User: The target is a bacterial acylphosphatase: MVKKRMKIRIYGRVQGVSYRFEARTMARYLGVKGLVKNMADGSVYAEAEAGEKALGGFVSWCRKGPDFARVERVETEEMPVQGDDVFDIKL

The starting nanobody, numbered sequentially along its chain, is: QLQLVESGGGLVQAGGSMRLSCAASGFTAIPYVGWHRQAPGKQRELVAKIIVDAITYDDSVKGRFTISRDNTKNTVYLQMNSLKVEDTAVYYCAALDVTPFGSKTYWGQGTQVTVSS

This is the structural model for those sequences.
């Protein structure tokens, strides 16, 4: 199984809506490793590392977000695999 | 393919209890399940949800309602205790399917809960 890693930036009303908590919960369910954090410009930033199918599912969830989020735009870019063991919320 | 069917609604006196069931078919796993309700003239609102192992309740039902599920039966439950007239609504089961190509929310047809004083 070939792993990939993606940078993901989520724009919209995405902070203060449990986005990071739900992202971590979904990542652990899908077997996705990496991180998620709030950015100073109001966006959410994530890195996700998994096989293609799990990674696609995680990105698909990011486009929807939590019930109270309003996701307006999601940008993705492939990056080198780093071998994370967990998915965590970062500060 | 995916289908949600609610049952258990009806008429109940205030202070009473009722249990709703939601049978899911065509699923092998459902990471998100929830109950929403829509009172007359109001927008549909979240009542309770389970995301994997995390449970969330709307403040208006906290301490009175309990969401649970039985993965062996693909069934989601809502135990409603200490019912109030304000709980009168159509209750909908919801599930989120997440695929590499998109996320889709499935809804049941709804079941009426009427709480009389």

Expert: All structures and binding effects here are computed predictions, and experiments might show something different.

User: What does S to R at position 103 of the binder do?

Expert: S103, in CDR3, hydrogen bonds to target S60 and rests against target K64. The mutation is predicted to be damaging. No reliable binding pose emerges, but a long, positive arginine may fit poorly beside that lysine. The starting design stays.

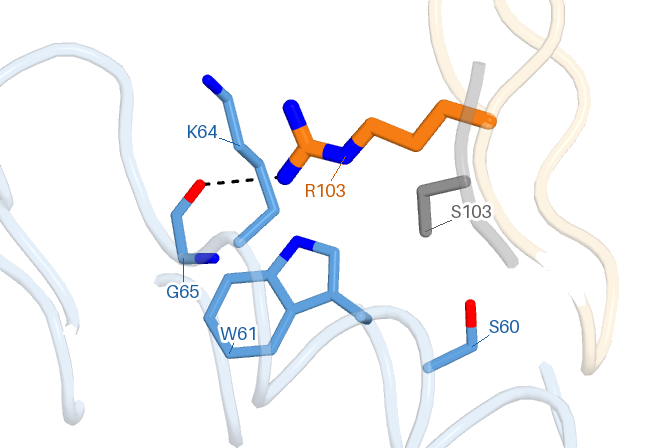
S to R at position 103, with the old side chain gray, the new one orange, and target S60, W61, K64 and G65 blue. Only one of the repeated predictions is pictured each time, with dashes for its possible hydrogen bonds; a bond that most other predictions lack is treated as absent in the text.

User: And L to I at position 96?

Expert: L96, also in CDR3, lies against target K64. This change is predicted to be damaging too, and leaves the pose uncertain. Branching closer to the backbone may spoil the fit against the lysine's hydrocarbon stem.

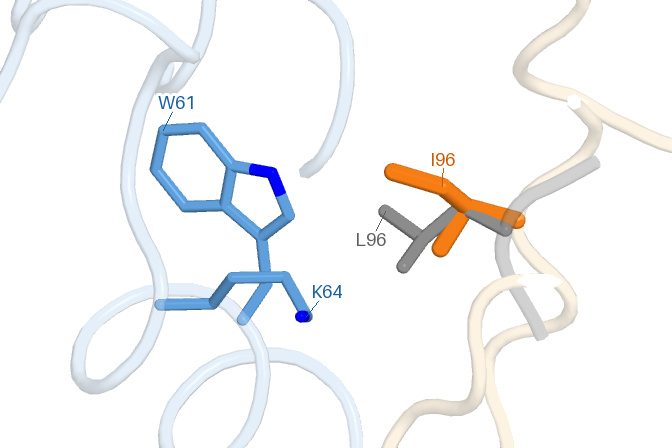
L to I at position 96, beside target W61 and K64.

User: What about T to N at position 99, P to D at position 100 and S to Q at position 103 together?

Expert: In CDR3, T99 and S103 hydrogen bond to target S60, S103 also meets target K64, and P100 touches target K53 and G56. The combination is predicted to be damaging. There is no dependable structure to explain why, and no single mutation can be blamed.

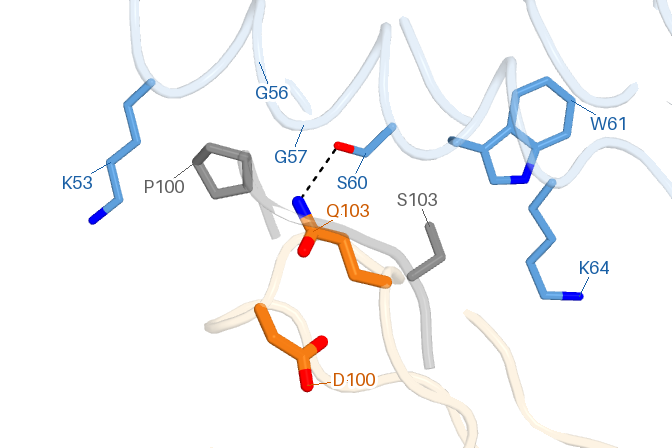
S to Q at position 103 and P to D at position 100, with target K53, G56, G57, S60, W61 and K64.

User: How does I to L at position 51 fare?

Expert: I51, in CDR2, sits against E22 and T25 on a target helix. Leucine is predicted to be highly advantageous, giving a new best design so far. It keeps both contacts and also reaches target M26. The two side chains are equally large and similarly hydrophobic, so the gain probably comes from shape.

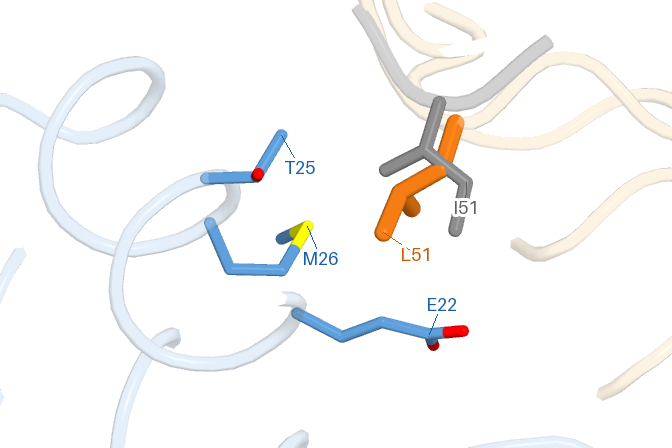
I to L at position 51, with target E22, T25 and M26.

User: On that design, what does Y to Q at position 32 do?

Expert: Y32, in CDR1, leans on target D67 and hydrogen bonds to it. The mutation is predicted to be advantageous and is carried forward with L51. Glutamine preserves the hydrogen bond, while binder L46 now touches target D67. A slimmer polar side chain may let its neighbors settle around the aspartate.

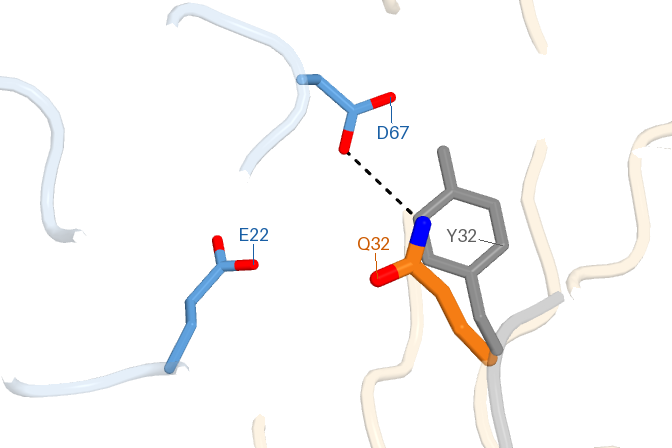
Y to Q at position 32, near target E22 and D67.

User: What happens with V to M at position 98?

Expert: V98, in CDR3, nestles among target M26, G57 and W61. Methionine is predicted to be severely damaging. It touches the same residues, and binder S103 gains a backbone hydrogen bond to target S60, but binder L96 leaves target K64. The longer side chain may push the loop out of position.

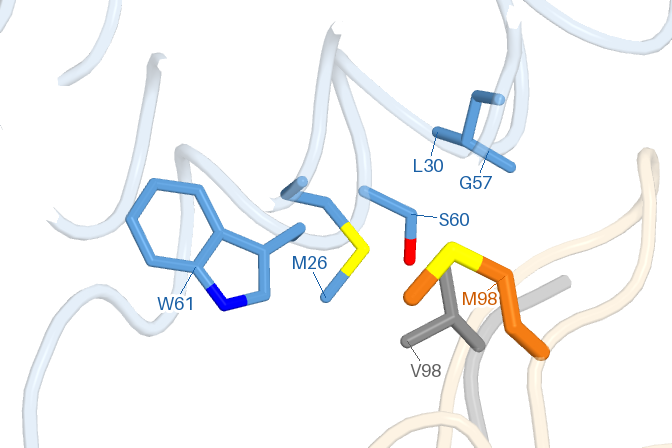
V to M at position 98, with target M26, L30, G57, S60 and W61.

User: Suppose a round combines Q to Y at position 32, P to E at position 100 and G to V at position 102?

Expert: Q32 hydrogen bonds to target D67, P100 contacts target K53 and G56, and G102 grazes target S60. Together the mutations are predicted to be strongly damaging. Y32 bonds to target D67, E100 touches target K53 and forms a backbone bond with G57, and V102 makes little contact. Nearby contacts shift: binder V98 trades target W61 for L30, and binder T99 loses its bond to target S60. Undoing the favorable Q32 probably contributes, but the effects cannot be separated.

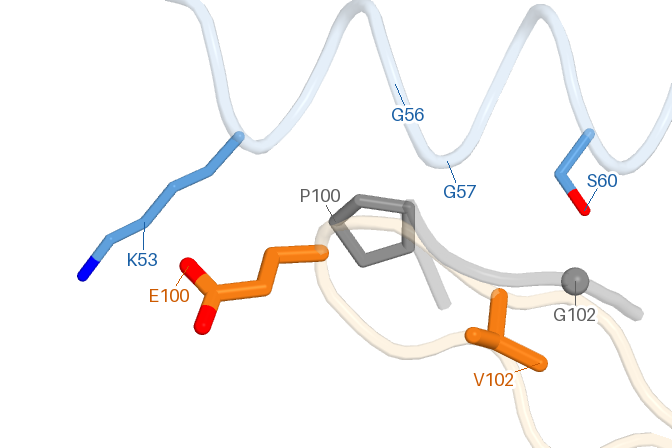
P to E at position 100 and G to V at position 102, with target K53, G56, G57 and S60.

User: And A to V at position 54?

Expert: A54, in CDR2, touches target F21. Valine is predicted to be tolerated, with no clear gain, so alanine stays. The ring contact persists, while binder L46 and V98 lose target D67 and M26, respectively. Either small hydrophobic residue seems adequate here.

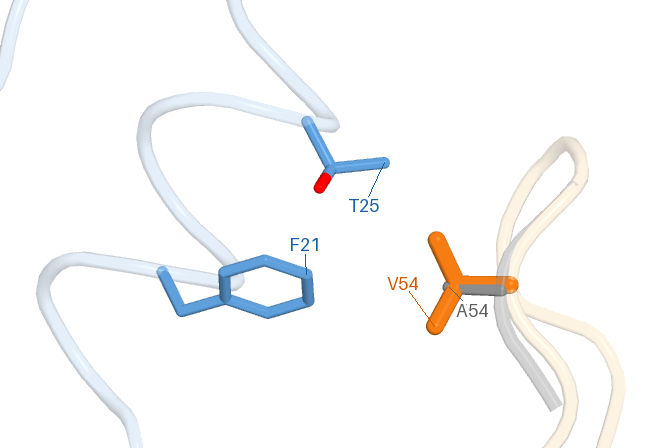
A to V at position 54, beside target F21 and T25.

User: What of I to K at position 30, P to F at position 31 and P to K at position 100?

Expert: In CDR1, I30 skims target Y29 and P31 rests on target M26 and Y29, while P100 in CDR3 meets target K53 and G56. This round is predicted to be very damaging, and the binder cannot be placed reliably. Losing two prolines could loosen both loops, though added bulk or charge could also matter.

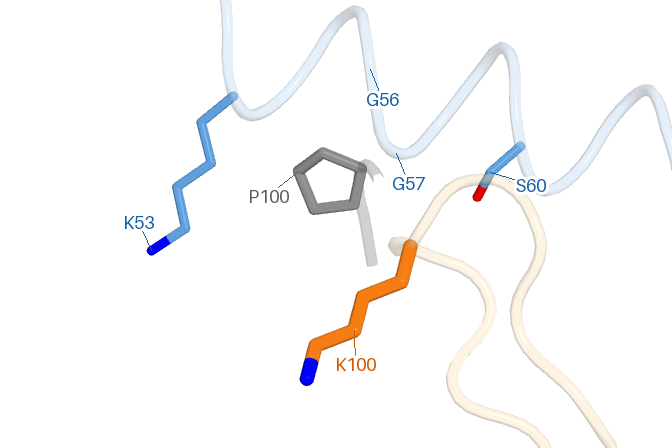
P to K at position 100, overlaid on the earlier design's pose, with target K53, G56, G57 and S60.

User: How about K to R at position 49?

Expert: K49, in CDR2, forms salt bridges with target E22 and D67 and also lies against D67. Arginine is predicted to be strongly damaging. Both bridges survive, but neither it nor binder L46 fits closely against target D67. Charge alone seems insufficient, perhaps because arginine's broad tip suits this space less well.

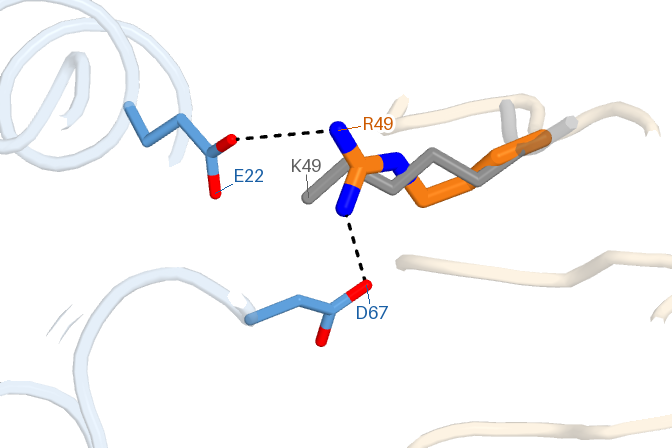
K to R at position 49, with target E22 and D67.

User: What does A to P at position 29 change?

Expert: A29, in CDR1, only brushes target Y29. Proline is predicted to be tolerated, leaving the best design so far unchanged. Its contact is just as faint, which suggests a position at the edge of the interface.

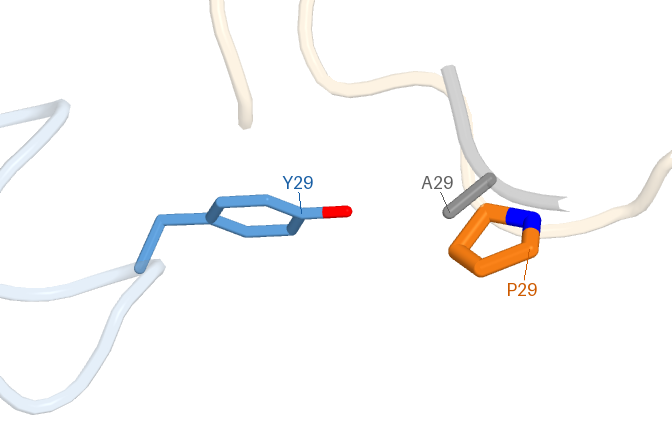
A to P at position 29, near target Y29.

User: And A to V at position 29, L to V at position 51 and V to P at position 98?

Expert: A29 is at the fringe of target Y29, L51 contacts target E22 and T25, and V98 contacts target M26, G57 and W61. The set is predicted to be severely damaging. V29 remains peripheral, V51 scarcely reaches the helix, and P98 keeps only target G57. Binder L96 also loses target K64. Thinner packing in two patches is a plausible cause, although neither is tested alone.

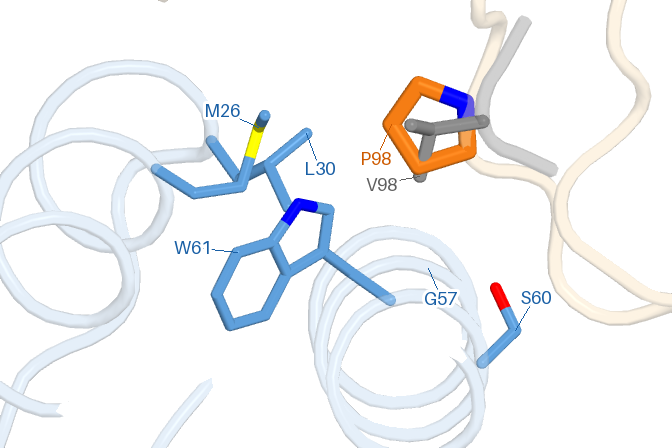
V to P at position 98, with target M26, L30, G57, S60 and W61.

User: What follows from K to H at position 49?

Expert: K49 pairs with the target's acidic E22 and D67. The change is predicted to be highly damaging. Histidine hardly reaches either, and binder V98 loses target W61. Being shorter and mostly uncharged at neutral pH, histidine probably cannot replace the salt bridges.

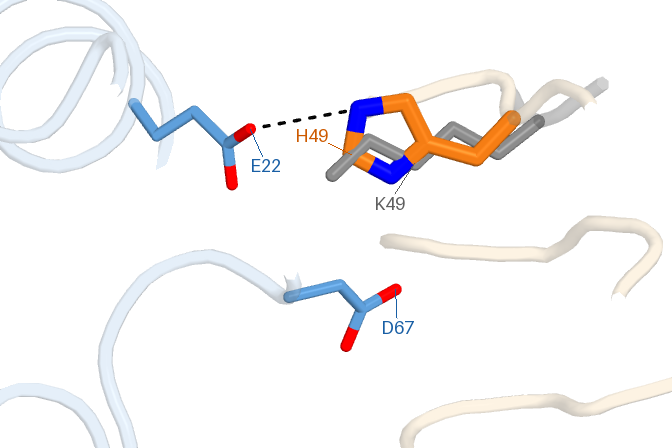
K to H at position 49, with target E22 and D67.

User: And K to F at position 49?

Expert: This replaces the same lysine between target E22 and D67, and it too is predicted to be highly damaging. No trustworthy pose results, but a nonpolar ring would offer the two carboxylates no compensating charge.

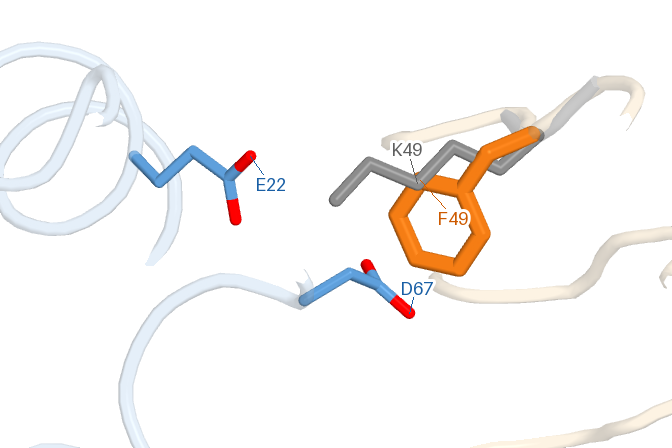
K to F at position 49, overlaid on the earlier design's pose, with target E22 and D67.

User: How does P to Y at position 31 turn out?

Expert: P31 lies against target M26 and Y29. Tyrosine is predicted to be very damaging. It keeps those contacts and adds target L30, but binder L46 loses target D67, binder V98 loses target M26, and the bonding to target S60 shifts. The large ring may gain its extra contact by displacing the rest of the binder.

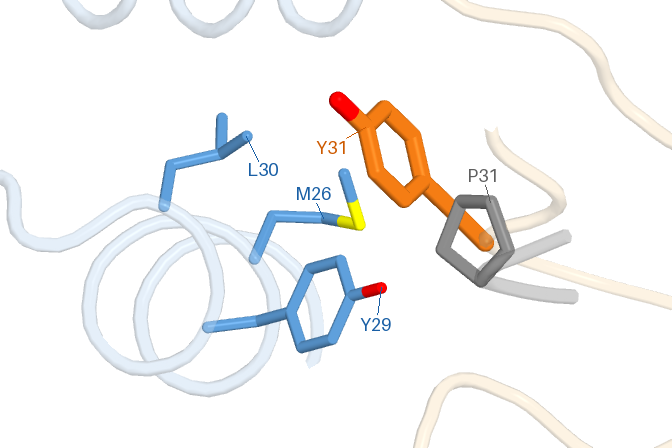
P to Y at position 31, with target M26, Y29 and L30.

User: What about T to N at position 99 alone?

Expert: T99 makes a backbone hydrogen bond to target S60. Asparagine is predicted to be tolerated, though it is not carried forward. The bond remains, and binder S103 adds another to the same serine. A backbone contact plausibly depends little on the side chain, and the earlier triple containing N99 more likely suffers from its other mutations.

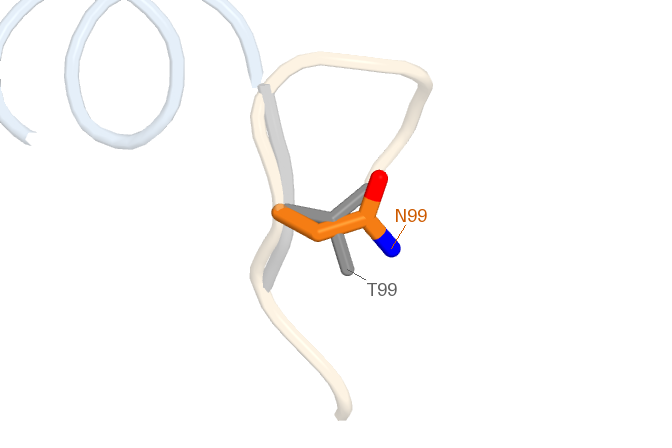
T to N at position 99, with no target residue close enough to draw.

User: What does G to P at position 102 do?

Expert: G102 has only glancing contact with target S60. Proline here is predicted to be severely damaging. Its own contact stays marginal, but binder V98, T99 and P100 lose their links to target G57, S60 and K53, respectively. Proline's restricted backbone probably bends CDR3 into a less suitable shape.

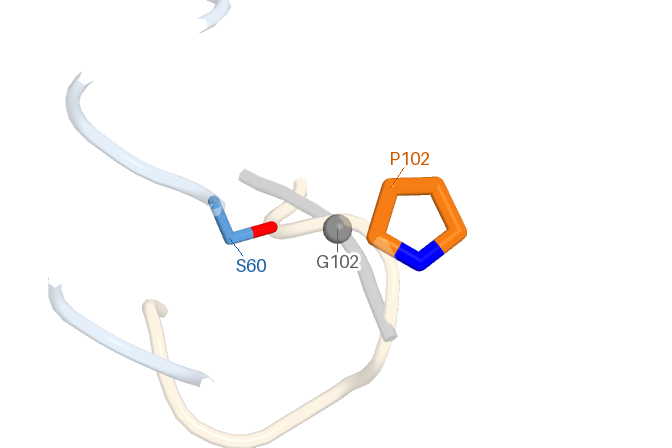
G to P at position 102, beside target S60.

User: And S to G at position 103?

Expert: In the best design so far, S103 hydrogen bonds to target S60 and the backbone of W61, and touches target K64. Glycine is predicted to be strongly damaging. It makes almost no contact, and binder V98, T99 and P100 lose their links to target G57, S60 and G56, respectively. Without a side chain here, the loop may lose an anchor and become too flexible.

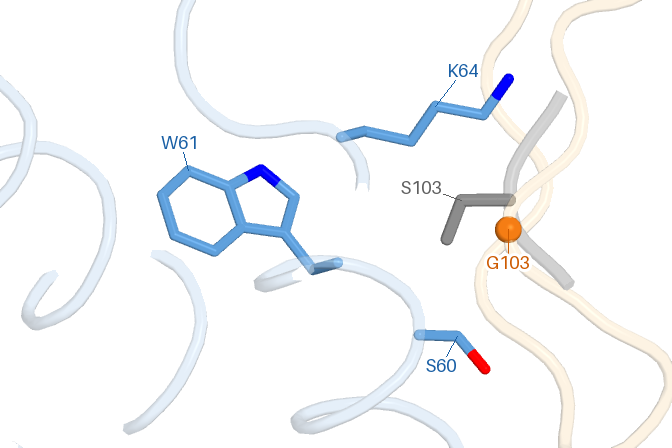
S to G at position 103, with target S60, W61 and K64.

User: What happens with P to E at position 100, G to A at position 102 and S to A at position 103?

Expert: P100 contacts target K53 and G56, G102 grazes target S60, and S103 engages target S60, W61 and K64. The combination is predicted to be advantageous, and all three mutations are kept. E100 touches target K53, E100 and A102 make backbone hydrogen bonds to target S60, and A103 rests against target S60 and K64. Small methyl groups may steady the loop without crowding it, though no mutation can be credited alone. The gain comes despite E100 lying near the like-charged target E52, and despite binder L46, V98 and T99 losing their links to target D67, W61 and S60, respectively.

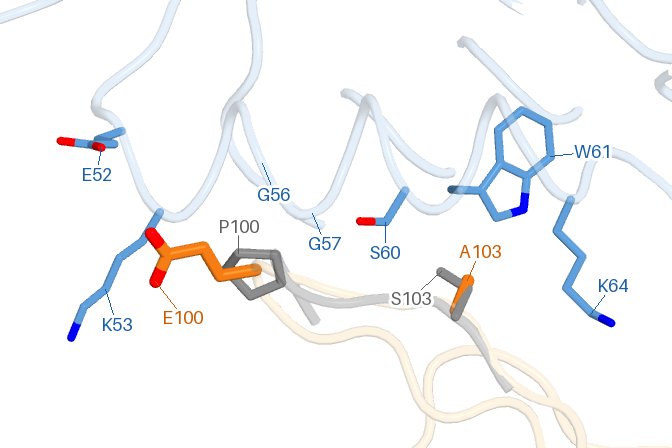
P to E at position 100 and S to A at position 103, with target E52, K53, G56, G57, S60, W61 and K64.

User: Which design is best overall?

Expert: The one carrying L51, Q32, E100, A102 and A103, a set predicted to be highly advantageous relative to the start: QLQLVESGGGLVQAGGSMRLSCAASGFTAIPQVGWHRQAPGKQRELVAKILVDAITYDDSVKGRFTISRDNTKNTVYLQMNSLKVEDTAVYYCAALDVTEFAAKTYWGQGTQVTVSS

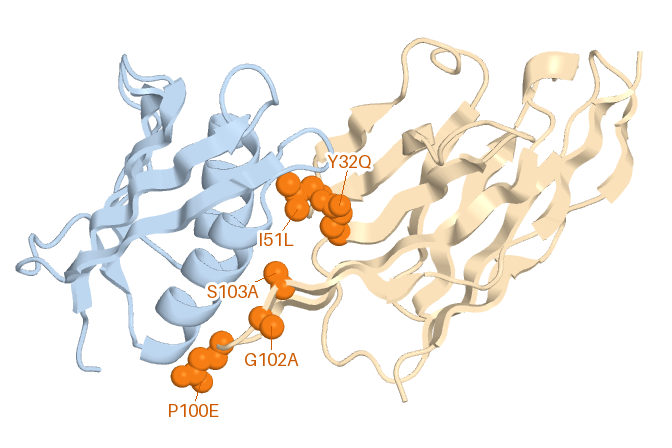
The whole final complex, with the target pale blue, the binder pale orange and side chains that differ from the start as orange spheres.

User: What does this target want from a binder?

Expert: In CDR2, the predictions favor lysine at position 49, bridging target E22 and D67, over arginine, histidine or phenylalanine. Along the target helix from F21 to Y29, they favor well-fitted nonpolar residues: leucine at binder position 51, proline rather than tyrosine at 31, and alanine or valine at 54. Binder V52 also sits there, but is never varied. Glutamine is preferred to tyrosine at position 32, although its bond to target D67 is not among the final contacts.

In CDR3, they favor L96 against target K64, which binder T105 also hydrogen bonds to, and a compact V98 against target M26 and G57. The loop does best with backbone hydrogen bonds to target S60 and small residues at positions 102 and 103, and E100 is favored only in the company of the two alanines. The predictions argue against isoleucine at 96, methionine at 98, proline at 102, and either arginine or glycine at 103. Across the site, keeping the charge or adding a contact seems insufficient unless the side chain's shape also fits.